The starting design is a nanobody that rests its CDR3 loop against ribosomal RNA large subunit methyltransferase H from Holospora.

Target sequence: MIRWTIYAGGKIKSPWDDVCKTYLKRLGSLVVLQEIEGKQWKRIIKLKSQIWVVLDHKGVQYSSQDLWKKLDTLMPHHLCFFIGESYGIPEYILDQSNEMWSFGLMTWPHIFARAMLLEQLYRKILAQTNHPYSCT

Starting nanobody: EVQLVESGGGLVQPGRSLTLSCAASGSVDSNFSLGWYRQAPGKQRELVAAIRSGETTYADSVKGRFTISRDNAKNSIYLQMNSLRPEDTALYYCARLFNGGGPARYWGQGTQVTVSS

Here is the predicted structure of the unmutated complex.
């Protein structure tokens, strides 16, 4: 059952995509990542059951534990995460987005933002099982 | 596209009350956060009150005097302003907000509140 969808601008190739592929494999059917280019952004339709989250440095910063609590409070909804490319997230997506989150004040290349998000989602799952990797 | 229309401003004497309204239309859903900002002459626009996912926040200068409320059926928010003071004189704007925080988006044209004896 898909819990999280990630819409990421642009495409990445090996070897830069290996980290993302590792986490996607570990997360299995819980997460889907789709690479989006150009006019494809406007083809993404928001469903009423969805909460749209934009990743942007102007967003709210969470500790890992607070992020996991935030994910729990949103849990009944299908979360859709949006990661832009060089020119950020299109207005069409921003206009419909409910939340904006940040991995810090620094700007990050989109490849690192994808990996950081996936790693945090993986740690969230491990925290539910009390796995040592989730401790921080 | 989201459109926000403010109303209810006016000239009032200190100590009196006003209620501002903001009607939202266009591509909105019930999960939007909305808020009130104000801008006095020569000052920067400041947040007055916000309602986000059922939680309310207030600027310190208005706590206890102002109350924000929401009517989801009318897709509107309101600002009840009691015990008005001359320093509350400002152009009041409605804005669309992200639920946990972040930059404001989509501003209305504003409604003037003038508190003067």
């Amino acid at each position: 059952m898909i819990r999280w969808t990630i819409y990421a601008g642009g495409k990445i190739k090996s070897p830069w995509d290996d980290v993302c592929k590792t986490y996607l494999k570990r997360l299995g059917s819980l997460v889907v990542l789709q690479e989006i280019e150009g006019k494809q952004w406007k083809r993404i339709i928001k469903l009423k059951s969805q909460i749209w989250v934009v990743l942007d440095h102007k967003g709210v910063q969470y500790s890992s534990q607070d992020l996991w609590k935030k994910l729990d409070t949103l849990m009944p909804h299908h979360l859709c995460f949006f990661i832009g490319e060089s020119y950020g997230i299109p207005e069409y997506i921003l206009d419909q987005s409910n939340e904006m989150w940040s991995f810090g004040l620094m700007t990050w290349p989109h490849i690192f933002a994808r990996a950081m998000l996936l790693e945090q989602l993986y740690r969230k799952i491990l925290a539910q099982t009390n796995h040592p990797y989730s401790c921080t | 596209e989201v459109q926000l229309v403010e109303s209810g401003g006016g000239l009032v004497q200190p100590g009196r009350s006003l209620t501002l309204s903001c009607a939202a239309s266009g591509s909105v859903d019930s999960n939007f956060s909305l808020g009130w900002y104000r801008q006095a002459p020569g000052k920067q626009r400041e947040l007055v009150a916000a309602i986000r996912s059922g939680e309310t926040t207030y600027a310190d200068s208005v706590k206890g005097r102002f109350t924000i409320s929401r009517d989801n059926a009318k897709n509107s928010i309101y600002l009840q302003m009691n015990s008005l003071r001359p320093e509350d004189t400002a152009l009041y704007y409605c804005a669309r907000l992200f639920n946990g925080g972040g930059p404001a988006r989509y501003w209305g044209q504003g409604t003037q509140v003038t508190v003067s004896s």

Every structure and outcome here is computed, and none has been checked by experiment. Residues are numbered sequentially along each chain, not by an antibody scheme.

The binder's R96 hydrogen-bonds to the backbone of target D95 and S97, while its F98 lies against target S97, E99 and M100. Binder N99 pairs backbone to backbone with target N98, and binder P103 leans on target K58 and M100. At a nearby target helix, binder R105 forms salt bridges with E91 and D95, and binder Y106 hydrogen-bonds to D95.

## Position 105

What does R105F do in CDR3?

Predicted affinity falls steeply. The arginine pairs with target E91 and D95 while resting against L94. Phenylalanine could cover the leucine but cannot complement two carboxylates, which probably explains why the mutant has no reliable placement. The starting design remains the current lead.

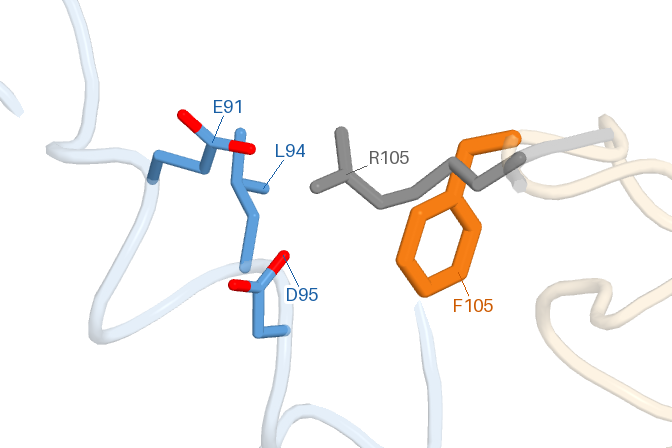
R105F beside target E91, L94 and D95, with the old side chain gray, the new one orange and target residues blue. Each close-up shows one of several predicted models, with close polar atoms joined by dashes; the description keeps to bonds found in a majority of the models.

## Positions 29, 31 and 100

How do D29F and N31L in CDR1 fare with G100L in CDR3?

This mutant is inferior by the score. Originally, binder D29 has no consistent partner, N31 grazes target N98, and G100 brushes target V60 and E99. Hydrophobic bulk may suit this partly polar edge poorly, but the new pose is uncertain and no single substitution can be blamed.

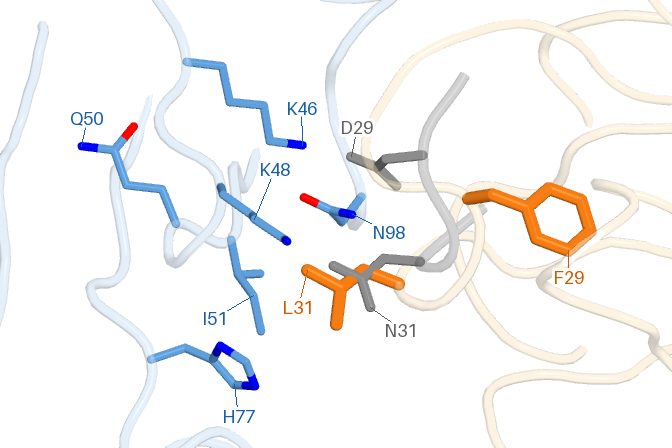
N31L and D29F with target K46, I51, H77 and N98.

## Position 101

What follows from G101V in CDR3?

The modelled interaction gets weaker. The glycine only skims target V60 and M100, and the valine mutant cannot be placed with confidence. Such light contacts explain little, though a branched side chain may restrict a turn that glycine allows.

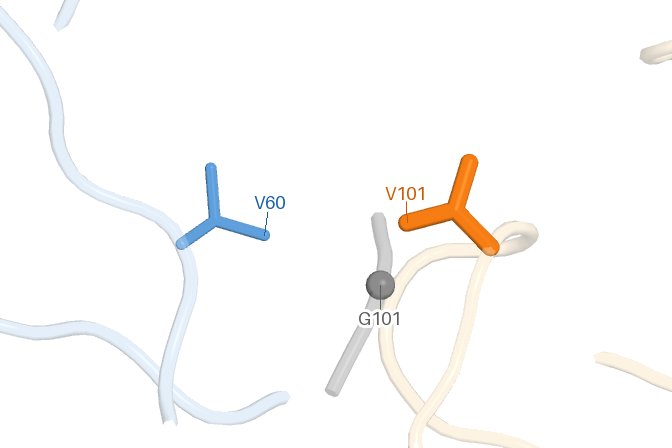
G101V next to target V60.

## Position 96

How does the CDR3 substitution R96L compare with the current lead?

It is strongly disfavored by the calculation. Arginine donates hydrogen bonds to the backbone of target D95 and S97, where a helix gives way to a loop. Leucine is shorter and its side chain has no donor, a likely reason that no dependable pose emerges.

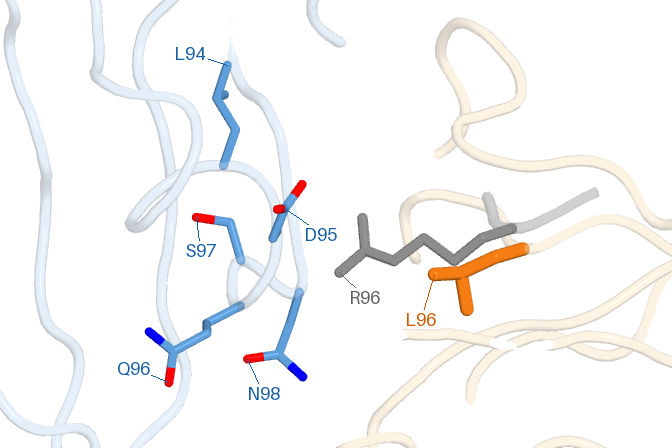
R96L facing the target stretch from L94 to N98.

## Positions 29, 33 and 100

What if D29T and S33A in CDR1 accompany G100L?

Predicted affinity falls, and the docking becomes uncertain. Neither D29 nor S33 of the binder steadily contacts the target, while G100 sits at the fringe of target V60 and E99. G100L is a suspect because it recurs in unfavorable combinations, but its effect is not isolated.

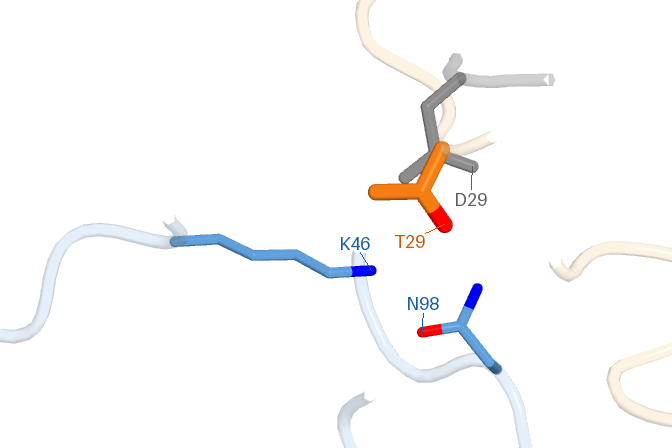
D29T near target K46 and N98, with the mutant laid onto the earlier pose.

## Positions 96, 101 and 103

How does CDR3 respond to R96E, G101L and P103M together?

The modelled interaction gets much weaker, with no trustworthy pose. Glutamate replaces the donor to the backbone of target D95 and S97 with a negative charge, plausibly repelled by this acidic area. The loop also gives up a flexible glycine and the proline lying on target K58 and M100, so all three may contribute.

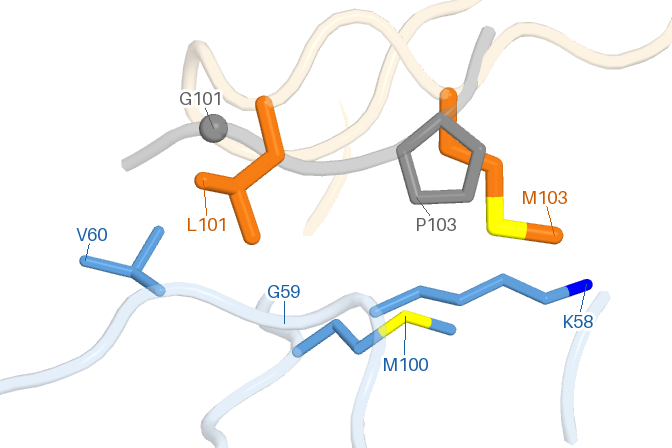
P103M and G101L overlaid on the earlier pose, with target K58, G59, V60 and M100.

## Position 99

Where does N99R in CDR3 leave the design?

The mutant is inferior by the score. The asparagine sits against target N98 and shares a backbone hydrogen bond with it. Arginine could in principle keep that bond, yet the complex is poorly defined, suggesting that its length or charge is hard to accommodate.

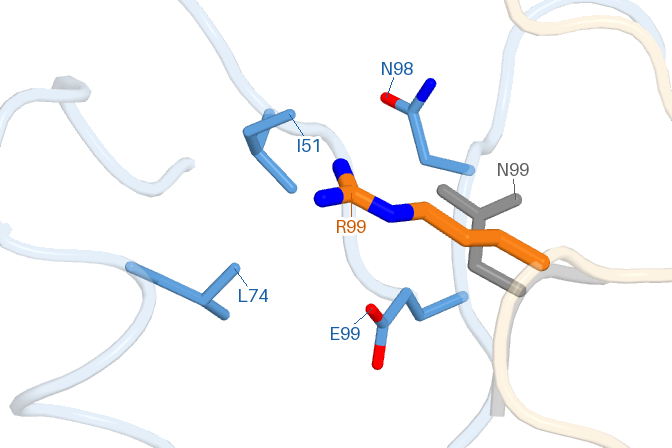
N99R with target I51, L74, N98 and E99.

## Positions 31, 32 and 98

What comes of N31S and F32T in CDR1 plus F98Y in CDR3?

Predicted affinity is about unchanged, so the substitutions are not kept. Binder positions 31 and 32 lose their faint contacts with target N98 and D95. The tyrosine preserves the ring's seat on target S97, E99 and M100 and adds a hydrogen bond to the L94 backbone. Binder E1 also gains a backbone hydrogen bond to target D95. Extra bonds evidently need not bring a net benefit.

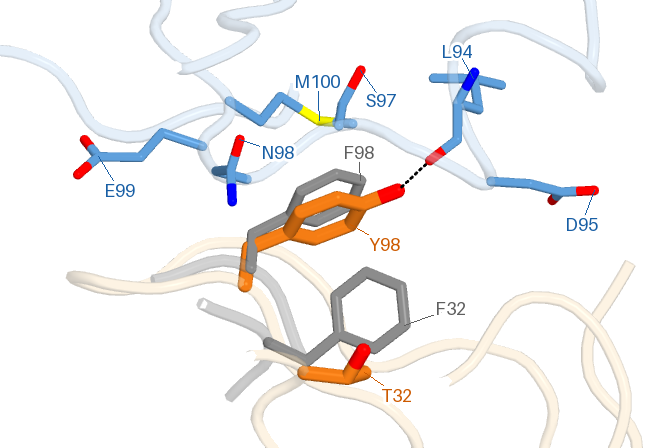
F98Y and F32T with target L94, D95 and S97 through M100.

## Position 98

What is the effect of F98D alone?

Predicted affinity drops sharply, and no convincing pose remains. Aspartate removes the broad ring covering target S97, E99 and M100 and would bring negative charge near E99. Since the tyrosine-containing mutant holds level, this site appears to prefer an aromatic face.

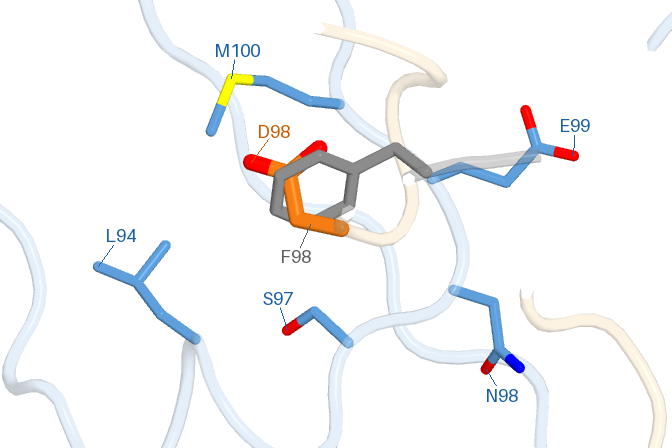
F98D superposed on the earlier pose, with target L94 and S97 through M100.

## Positions 32, 100 and 103

How does F32H in CDR1 perform alongside G100L and P103R in CDR3?

The combination is disfavored by the calculation. Binder F32 and G100 make only glancing contacts, whereas P103 rests on target K58 and M100. Arginine there could loosen the loop or repel K58, but an unresolved pose leaves the cause open.

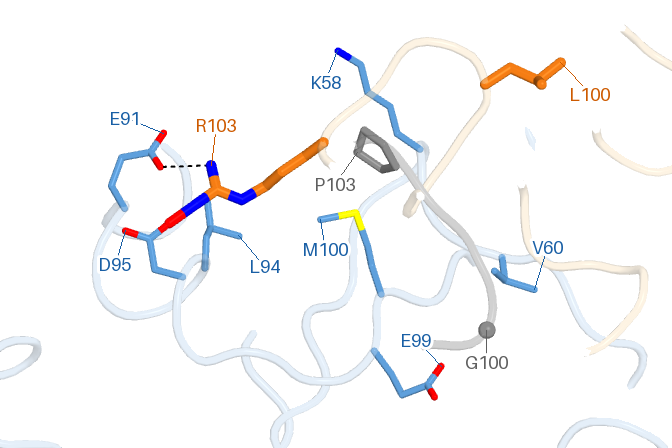
P103R and G100L with target K58, V60, D95, E99 and M100.

## Position 32

And what does F32H do by itself?

Predicted affinity rises greatly, and this mutant becomes the current lead. Where phenylalanine merely grazes target D95, histidine hydrogen-bonds to the backbone of target Q96 and lies against N98. A polar ring seems well matched to this exposed backbone. The previous mutant's loss therefore points to G100L, P103R or both.

The surroundings shift too. Binder N31 now meets target I51 and makes a backbone hydrogen bond to target N98, while binder N99 loses its backbone pairing with that residue. Binder R52 comes close to the similarly charged target K70.

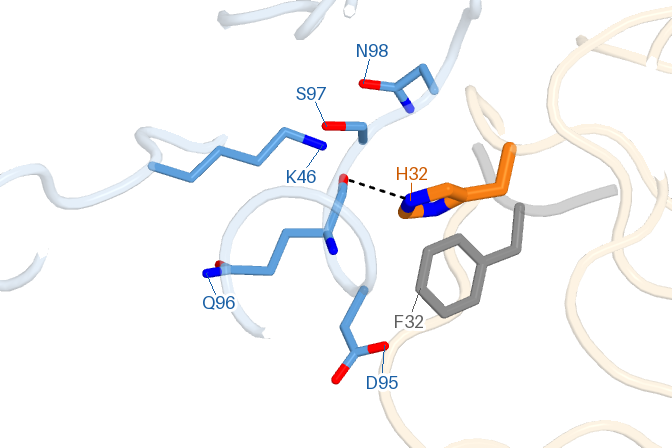
F32H with target K46, D95, Q96, S97 and N98.

## Positions 52, 99 and 104

What happens on adding R52Q in CDR2 with N99G and A104P in CDR3?

The modelled interaction gets stronger, and all three join F32H in the current lead. Binder R52 forms a salt bridge with target E99 but lies near positive K70. Neutral glutamine hydrogen-bonds to E99, presumably without that repulsion.

Binder N99 has been touching target V60 and E99 and hydrogen-bonding to Y62 and the M100 backbone. Glycine trades these contacts for renewed backbone pairing with target N98. Position 104 has no steady partner before or after, though proline might stiffen the loop. The credit cannot be divided among the three.

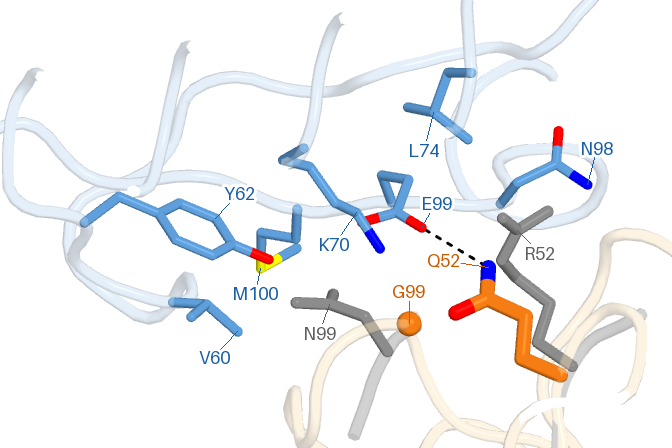
N99G and R52Q with target V60, Y62, K70, N98, E99 and M100.

## Positions 52, 99 and 100

How do Q52Y, G99K and G100A measure up?

They are inferior by the score and are dropped. Tyrosine loses the hydrogen bond to target E99, and lysine leans on target V60 instead of pairing with N98. Alanine settles against target G59 and V60. Elsewhere, binder R96 bonds to the target L94 backbone and F98 reaches target N98, but P103 leaves target M100. The new contacts apparently fail to repay the losses.

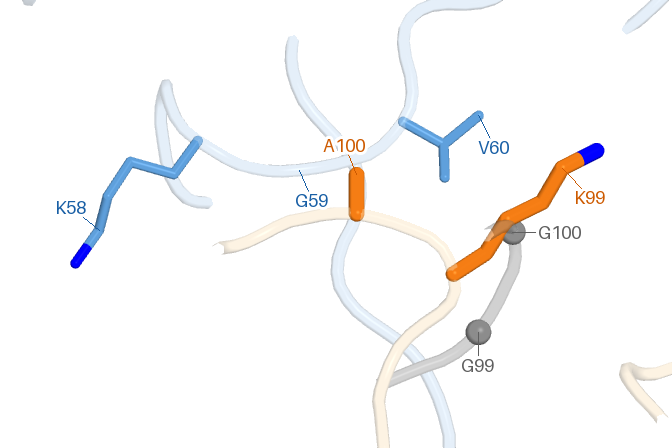
G100A and G99K by target K58, G59 and V60, with the old binder laid onto the new pose.

## Positions 52, 99 and 100 again

What about the reversions Q52R and G99N, combined with G100L?

The calculation heavily disfavors this mutant. Arginine regains both its salt bridge with target E99 and its proximity to K70. Asparagine bonds to target E99 and the M100 backbone in place of N98, and leucine finds no steady partner. Binder R96 gains a bond to the target S97 backbone, while P103 slips off target M100. Charge repulsion and lost backbone pairing are plausible causes, though the leucine may add its own cost.

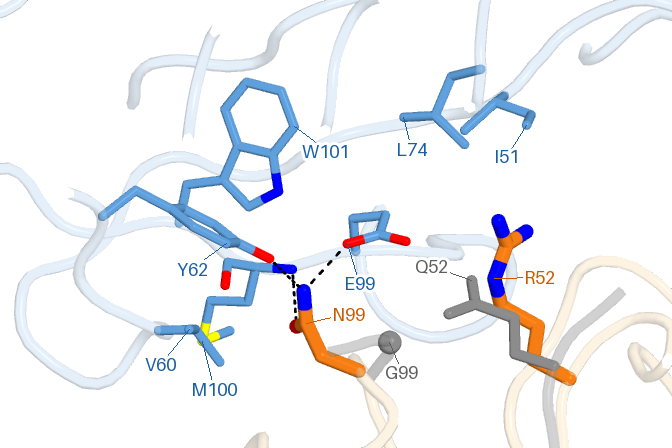
G99N and Q52R with target V60, Y62, E99 and M100.

## Positions 32, 52 and 99

What results from H32F, Q52R and G99N together?

Predicted affinity falls a long way, and the pose becomes unreliable. In the current lead, H32 bonds to the backbone of target Q96 and S97, Q52 to target E99, and G99 to target N98. Replacing all three leaves the starting design plus A104P, so that proline alone appears unable to sustain the gains.

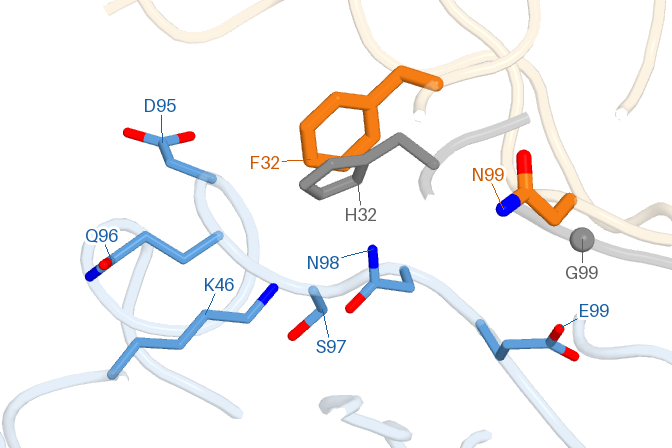
H32F and G99N with target K46 and D95 through E99.

## Position 31

What does N31Q in CDR1 change?

The modelled interaction holds roughly steady, and the current lead stays. Asparagine touches target I51 and has a backbone hydrogen bond to N98. The longer glutamine keeps I51 and reaches target H77 but loses that bond. Binder R96 adds a bond to the target S97 backbone and Y106 settles against target D95, so gains and losses may cancel.

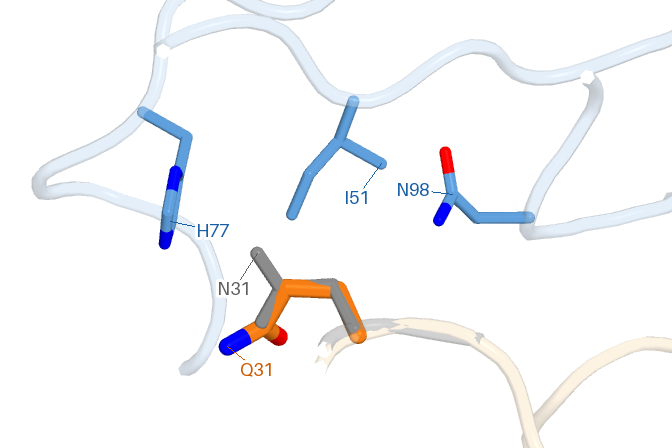
N31Q with target I51, H77 and N98.

## What this target wants

The best design overall carries F32H, R52Q, N99G and A104P: EVQLVESGGGLVQPGRSLTLSCAASGSVDSNHSLGWYRQAPGKQRELVAAIQSGETTYADSVKGRFTISRDNAKNSIYLQMNSLRPEDTALYYCARLFGGGGPPRYWGQGTQVTVSS

It is far superior to the start by the score, although its interface is predicted with only moderate confidence.

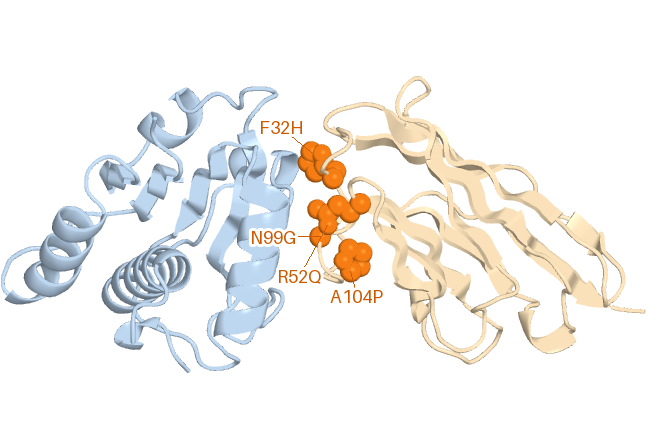
The final complex, with the target pale blue, the binder pale orange and side chains that differ from the start as orange spheres.

The predictions favor a binder that follows the target from E91 to M100, satisfying its acidic side chains and exposed backbone. In CDR3, that means arginine at 105 for target E91 and D95, arginine at 96 for the D95 backbone, and an aromatic ring at 98 over target S97, E99 and M100. Histidine at 32, bonding to the backbone of target Q96 and S97, gives the clearest single gain.

Neutral glutamine at 52 and glycine at 99 are favored as part of a set with P104. Supporting contacts run from binder D29 to target K46, N31 to I51 and N98, P103 to M100, and Y106 to D95.

The calculations discourage hydrophobic replacements for R96 or R105, an acid at binder position 98, long basic side chains at 99 and valine at 101. They also weigh against leucine at 100 and positive charge near target K70, although that evidence comes only from combined substitutions.